Engineer: A phenylalanine just after a cluster of arginines marks this site on a phenol hydroxylase subunit from Emcibacteraceae.

The target sequence is: MMGDLPLDERDRLIGFEKTATIIGIRRNRFIEFEFTVGAPELTVELVMPLAAFREFCELNHVRTVTTKADVKKDYEQLIWREGRGRDTLLSR

The starting minibinder, 84 residues long, is: SSEEERIKELRRLLAPILENIVESVEKSGGMKAILKELKAQGNKELRELLTARVKIPGTDEAVTNLINDSFRENMEEFMKSLLQ

Here is the predicted structure of the unmutated complex.
């Protein structure tokens, strides 16, 4: 299954390169980001919490995640806050 | 009209990509997470948190807005199904 994508899945994904650019943090919880697919670019603006954003990026095989400079502090603060409350990183 | 023909062709080309994006939002739990936050906080600004906007370089803004309306309707229909 993982080595053989169905034809329908291949058509849906189209094999375009995908990137995400974080452009805002809303209500101290939601990541507002631009999701870009392909060339020519198709850009969709989406909003979701950090956990959903991470899963979204994994599902779409996002190659690059970029954070706009004026959002970087708020994004890092969100990451720290969410990691602190859910710091269950496995010990090595 | 030629505008209608252009919109039809763009929808045909973009439909699978937009469908994959909607599916990814569903699978990631993004819509359910937004709904949970709105209920917990009593927020009535549902559309602001659900706004999805498509940007297509080189495409007339009027055509882009029609595609955005279609994409937003698909997201809203999915949201309504979750609220049932």
């Amino acid at each position: 299954m993982m080595g053989d994508l169905p034809l329908d899945e291949r058509d849906r994904l189209i094999g375009f390169e995908k990137t995400a650019t974080i452009i805002g943090i809303r209500r101290n919880r939601f990541i507002e980001f631009e999701f870009t697919v392909g060339a020519p670019e198709l850009t969709v603006e989406l909003v979701m919490p950090l956990a959903a954003f991470r899963e979204f990026c994994e599902l779409n095989h996002v190659r690059t995640v970029t954070t706009k400079a004026d959002v970087k502090k708020d994004y890092e603060q969100l990451i720290w806050r969410e990691g602190r409350g859910r710091d269950t990183l496995l010990s090595r | 009209s030629s505008e209608e023909e252009r919109i039809k062709e763009l929808r045909r080309l973009l439909a699978p990509i937009l469908e994959n994006i909607v599916e990814s939002v569903e699978k990631s739990g993004g819509m359910k997470a937004i709904l949970k936050e709105l209920k917990a906080q009593g927020n009535k600004e549902l559309r602001e948190l659900l706004t999805a906007r498509v940007k297509i370089p080189g495409t007339d803004e009027a055509v882009t807005n029609l595609i955005n309306d279609s994409f937003r309707e698909n997201m809203e229909e999915f949201m309504k199904s979750l609220l049932q």

What does Ile34Ala do in the binder's second helix?

Analyst: It comes out ahead in the prediction. All structures and outcomes here are computed, not measured. The starting binder has no reliable placement, whereas this design settles with Ala34 against target Pro49, perhaps because a smaller side chain lets the helix approach. It becomes the template, the best design so far, on which further substitutions are made.

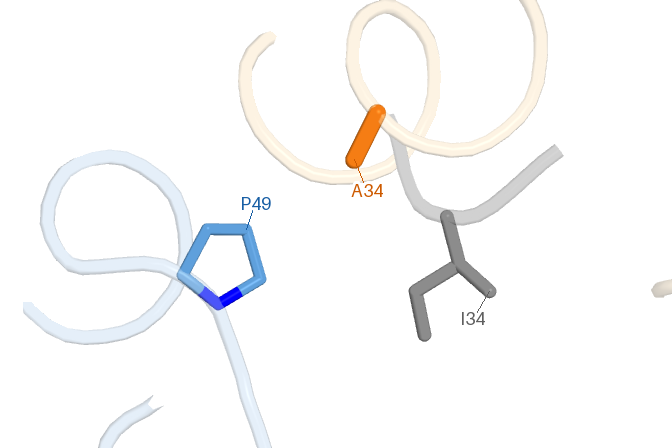
Ile34Ala near target Pro49, with the old binder laid onto the new pose, the old side chain gray, the new one orange and the target blue. Dashes in these pictures mark polar contacts in a single prediction; some don't hold up in repeat predictions, and the text doesn't count them.

Engineer: How about Asn20Glu with Leu49Val?

Analyst: Predicted affinity decreases sharply, and the binder's placement becomes uncertain. In the template, Asn20 in the first helix hydrogen-bonds to target Asn60, and Leu49 in the third rests on target Phe30. The added charge or valine's shorter reach could be responsible.

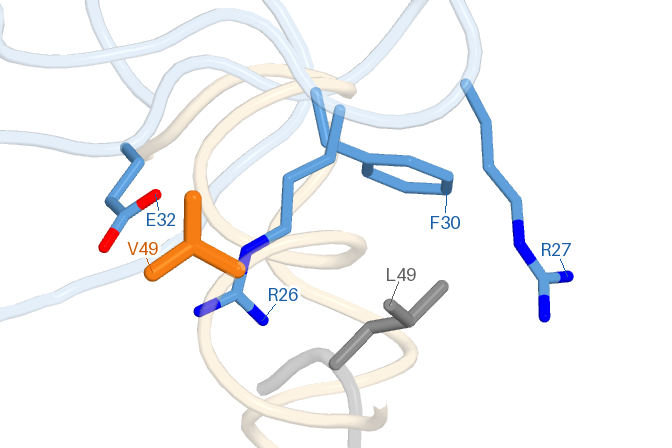
Leu49Val laid onto the template's pose, near target Arg26, Arg27 and Phe30.

Engineer: And Val54Tyr with Pro57Asn?

Analyst: This design falls far behind in the prediction, without a dependable pose. Val54, on the binder's first strand, grazes target Leu42, Thr43 and Val44, while loop residue Pro57 meets target Glu41. Tyrosine may crowd the strand, or losing proline may loosen the loop.

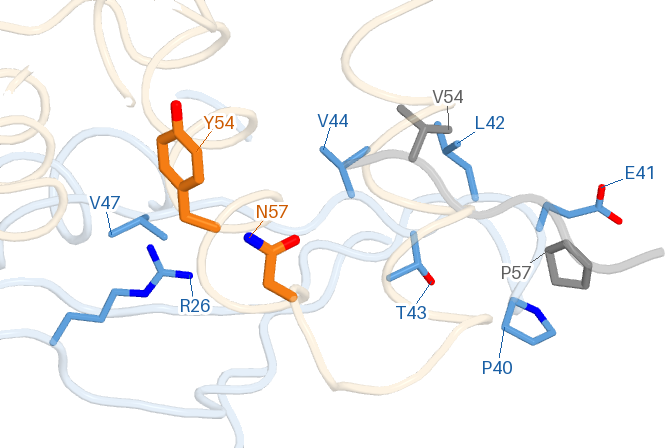
Val54Tyr and Pro57Asn laid onto the template's pose, near target Glu41, Leu42, Thr43 and Val44.

Engineer: What happens with Ala34Ser and Leu49Gln?

Analyst: The pair is predicted to be harmful. Ser34 still meets target Pro49, but Gln49 only brushes target Phe30 and its neighbours, and binder Phe71 leaves target Val44. A polar amide probably covers the ring less well than leucine, though serine may contribute too.

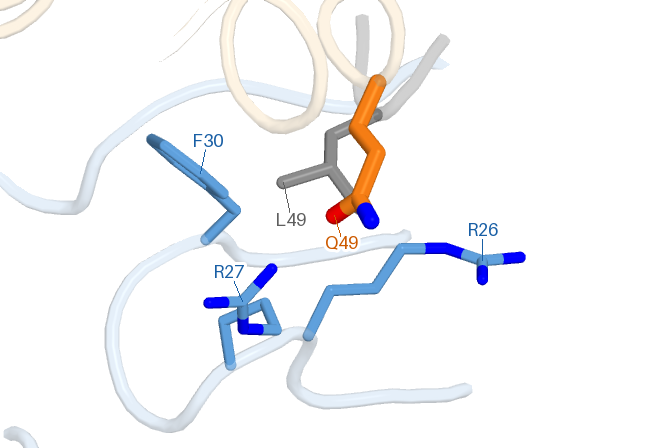
Leu49Gln beside target Arg26, Arg27 and Phe30.

Engineer: What about Ser24Phe in the first helix?

Analyst: It is expected to be a much weaker binder, with no convincing placement. Ser24 lies against target Phe56 and hydrogen-bonds to target Asn60. Phenylalanine cannot make that bond and is probably too bulky there.

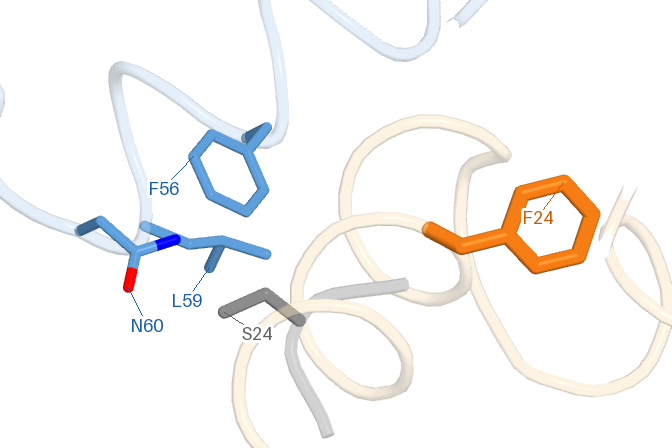
Ser24Phe laid onto the template's pose, near target Phe56, Leu59 and Asn60.

Engineer: And Glu37Lys in the second helix?

Analyst: Predicted affinity decreases greatly, and no reliable pose remains. Glu37 forms a salt bridge with target Arg29, so reversing its charge likely turns attraction into repulsion.

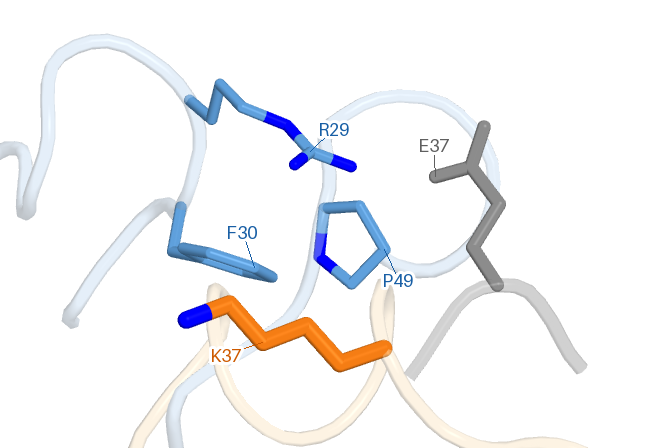
Glu37Lys laid onto the template's pose, near target Arg29, Phe30 and Pro49.

Engineer: How do Glu19Lys and Gly29Glu fare?

Analyst: Predicted affinity increases, and both enter the template. Glu19 has no lasting partner, whereas Lys19 reaches from the first helix to form a salt bridge with target Glu9. Position 29 keeps its backbone hydrogen bond to target Glu55. Binder Leu13 and Pro16 gain packing, although Phe71 loses its own and binder Arg12 nears target Arg12. The new charge pair is a plausible cause, but it is not isolated.

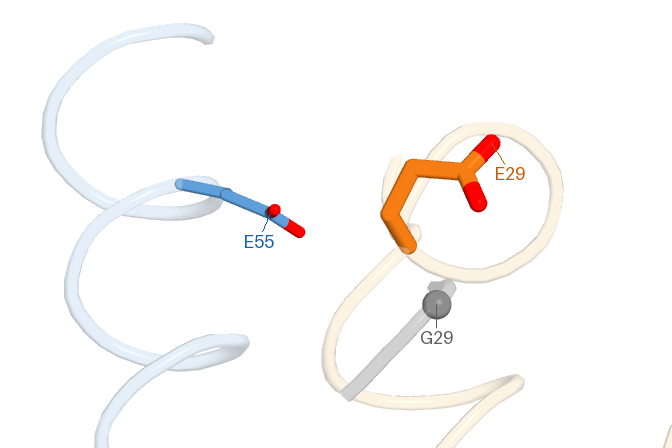
Gly29Glu beside target Glu55.

Engineer: What of Ile21Val with Glu45Lys?

Analyst: They are predicted to be harmless but bring no gain, so the template stays. Val21 keeps isoleucine's contacts with target Leu46 and Phe56 but loses Phe35 and Val44. In the third helix, Lys45 replaces a salt bridge to target Arg27 with a like-charge approach, and binder Lys55 loses its bridge to target Glu45. The contacts don't explain why this costs so little.

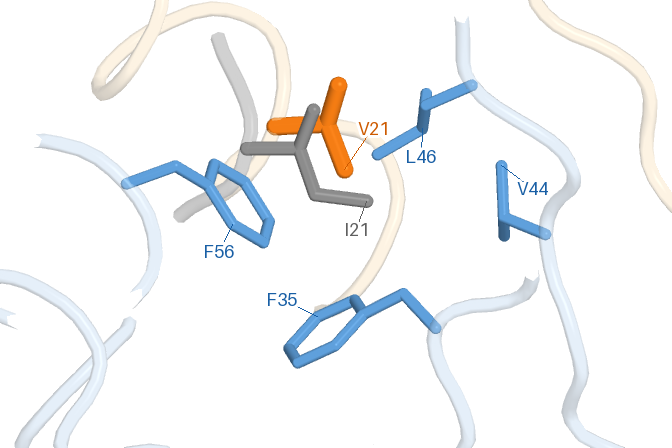
Ile21Val among target Phe35, Val44, Leu46 and Phe56.

Engineer: And Pro16Ala with Ser24Tyr?

Analyst: That design comes out far behind in the prediction. Position 16 moves from target Glu9 to target Leu13. Tyr24 spreads over target Met48, Glu55, Phe56 and Leu59, and hydrogen-bonds to the Ala52 backbone instead of Asn60. Meanwhile, binder Ile21 loses some packing and Glu29 its backbone bond. Together with Ser24Phe, this suggests that a large ring here displaces its neighbours.

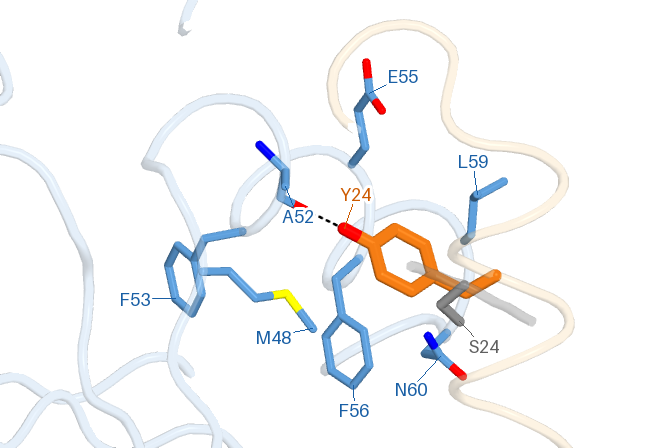
Ser24Tyr among target Met48, Ala52, Glu55, Phe56, Leu59 and Asn60.

Engineer: What do Ser28Gly and Glu37Lys do together?

Analyst: They are predicted to be very harmful, leaving the pose unresolved. They remove the loop serine's hydrogen bond to target Glu55 and the salt bridge to target Arg29. Glu37Lys alone does comparable damage on the earlier template, so glycine's share is unknown.

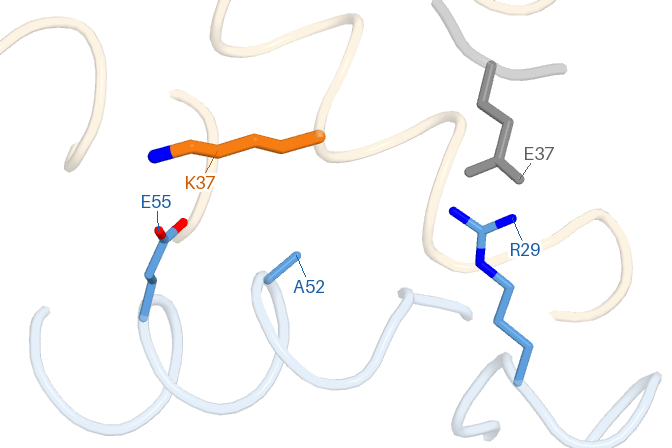
Glu37Lys laid onto the template's pose, with target Arg29, Ala52 and Glu55.

Engineer: How about Lys19Met with Met31Ile?

Analyst: A weaker binder is expected. Met19 gives up the salt bridge to target Glu9, which pairs with binder Arg12 instead. In the second helix, Ile31 keeps target Met48 and Ala52 but misses Pro49, perhaps for lack of methionine's reach. Binder Asn20 also loses target Leu13 and Asn60. Either substitution could carry the cost.

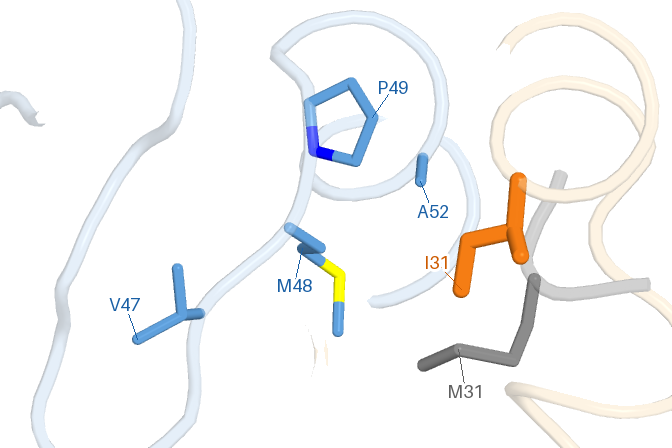
Met31Ile beside target Met48, Pro49 and Ala52.

Engineer: And Leu13Phe with Ser28Ala?

Analyst: Predicted affinity decreases. Binder position 13 switches from target Leu42 to Phe16, and Ala28 touches target Ala52 and Glu55 without serine's hydrogen bond. Binder Pro16 and Lys19 stop packing against target Glu9, though Phe71 regains target Val44. The missing hydroxyl may matter, as may the larger ring.

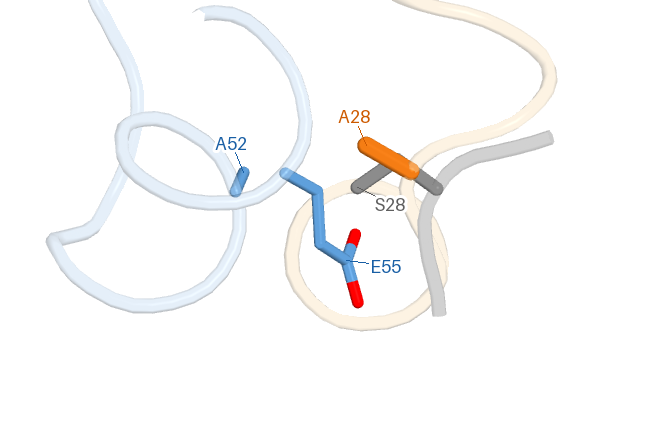
Ser28Ala beside target Ala52 and Glu55.

Engineer: What does Ile17Met do in the first helix?

Analyst: It comes out about level in the prediction and is not kept. Methionine retains target Val37 and Leu42 and adds Phe35 and Val44, but binder Asn20 loses target Leu13 and Asn60. Gains and losses may cancel.

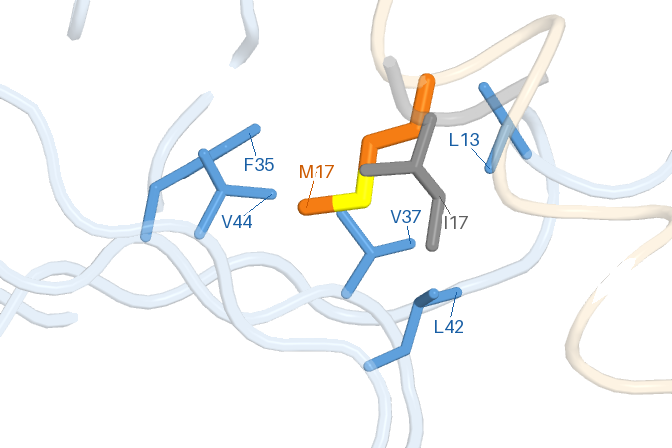
Ile17Met among target Phe35, Val37, Leu42 and Val44.

Engineer: What about Leu14Ile with Ala52Gly?

Analyst: The pair is predicted to be helpful and joins the template. Position 14 stays against target Leu42. On the first strand, Ala52 skims target Val44, Glu45 and Leu46, and glycine only Glu45. Binder Ile56 and Phe71 gain packing on target Leu42 and Val44 respectively, while binder Leu13, Pro16 and Lys19 lose some. The benefit may come from a subtle resettling of the binder.

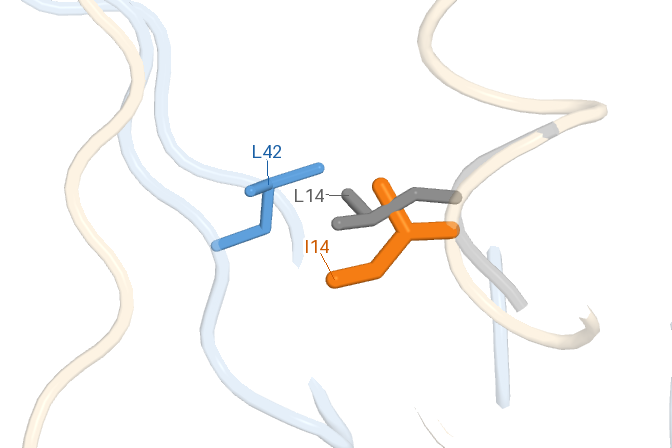
Leu14Ile near target Leu42, with the old binder laid onto the new pose.

Engineer: And Ile17Met with Asn65Phe?

Analyst: Predicted affinity increases greatly, making this the template. Met17 keeps target Val37 and Leu42 and trades target Ile14 for Val44. The pose shifts, bringing binder Arg6 into a salt bridge with target Glu41, and Leu10 against target Glu41 and Leu42. Binder Asn20, Ile21 and Glu48 lose their links to target Asn60, Leu46 and Arg27 respectively.

Position 65, on the second strand, has no stable target contact before or after, so its role is unexplained. Ile17Met alone is neutral on the previous template, but since the background differs, neither substitution can take sole credit.

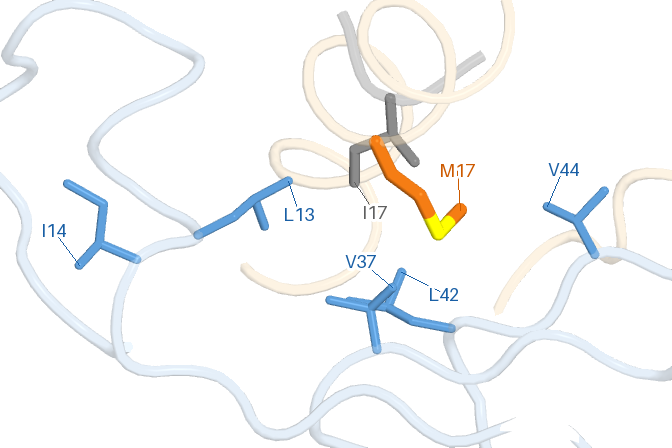
Ile17Met among target Ile14, Val37, Leu42 and Val44.

Engineer: How does Glu9Leu fare?

Analyst: Predicted affinity is essentially unchanged, and the template stays. In the binder's first helix, Glu9 has no consistent partner, and leucine only grazes target Arg12. The position seems peripheral.

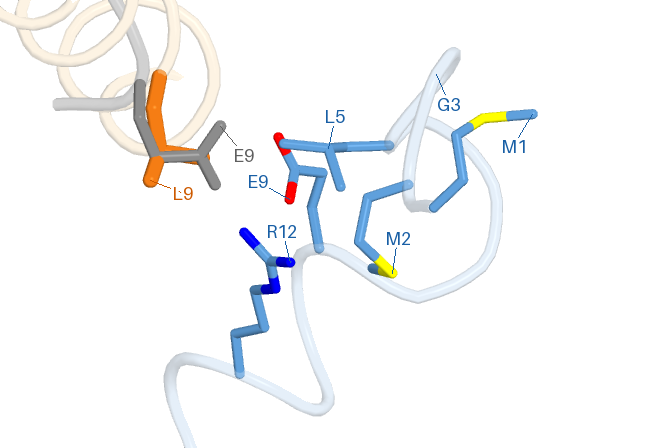
Glu9Leu near target Leu5, Glu9 and Arg12.

Engineer: And Met17Tyr with Glu45Gly?

Analyst: This design is expected to be a far weaker binder. Tyr17 keeps target Val37 and Leu42 but swaps Val44 for Phe16, and Gly45 loses the salt bridge to target Arg27. Binder Leu50 and Pro57 also lose packing. Since the earlier design with Glu45Lys tolerates losing that bridge, tyrosine's bulk or glycine's loosening of the helix seems the likelier cause.

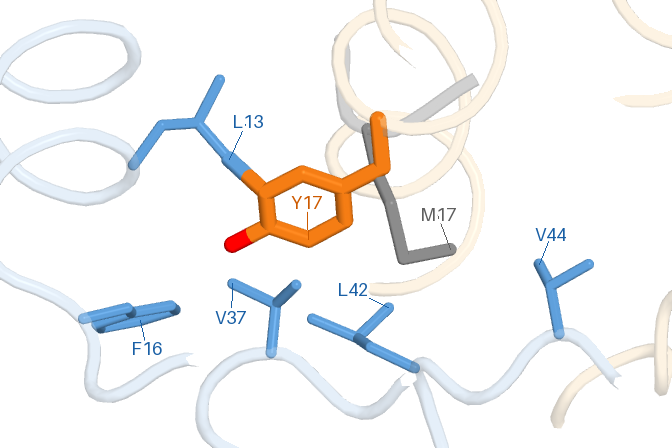
Met17Tyr among target Phe16, Val37, Leu42 and Val44.

Engineer: Which design is best overall?

Analyst: The one carrying Leu14Ile, Ile17Met, Glu19Lys, Gly29Glu, Ile34Ala, Ala52Gly and Asn65Phe. It comes out far ahead of the start in the prediction, with a confidently modelled interface.

Its sequence is: SSEEERIKELRRLIAPMLKNIVESVEKSEGMKAALKELKAQGNKELRELLTGRVKIPGTDEAVTFLINDSFRENMEEFMKSLLQ

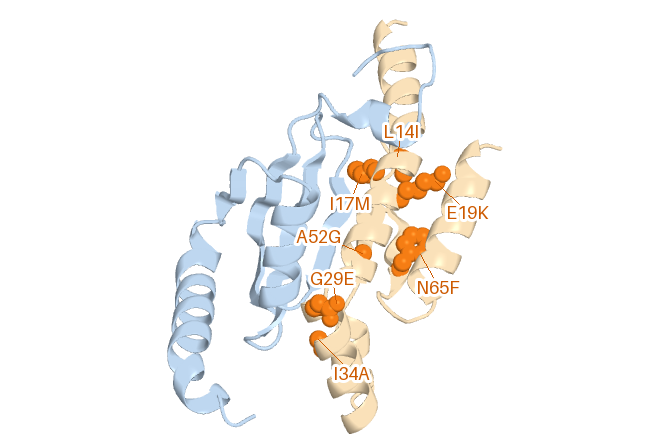
The final complex, with the target pale blue, the binder pale orange and side chains that differ from the start as orange spheres.

Engineer: So what does this target want from a binder?

Analyst: The predictions favor nonaromatic hydrophobic side chains over its nonpolar patches. Binder Met17 and Ile21 cover the surface around target Val44, Met31 and a small Ala34 meet target Pro49, and Leu49 lies on target Phe30. Alongside them, binder Thr51 and Arg53 pair backbone to backbone with target Val47 and Glu45.

Around that core, they favor complementary charges, most clearly an acid at binder position 37 facing target Arg29, and probably a lysine at 19 facing target Glu9. Small hydrogen-bonding side chains appear to suit binder positions 24 and 28, opposite target Asn60 and Glu55.

They argue against an aromatic ring at 24 and a positive charge at 37. Less certainly, because the evidence comes from paired substitutions, they disfavor a shorter or polar residue at 49, tyrosine at 17 or 54, and glycine at 45. New contacts at one position need weighing against what its neighbours lose.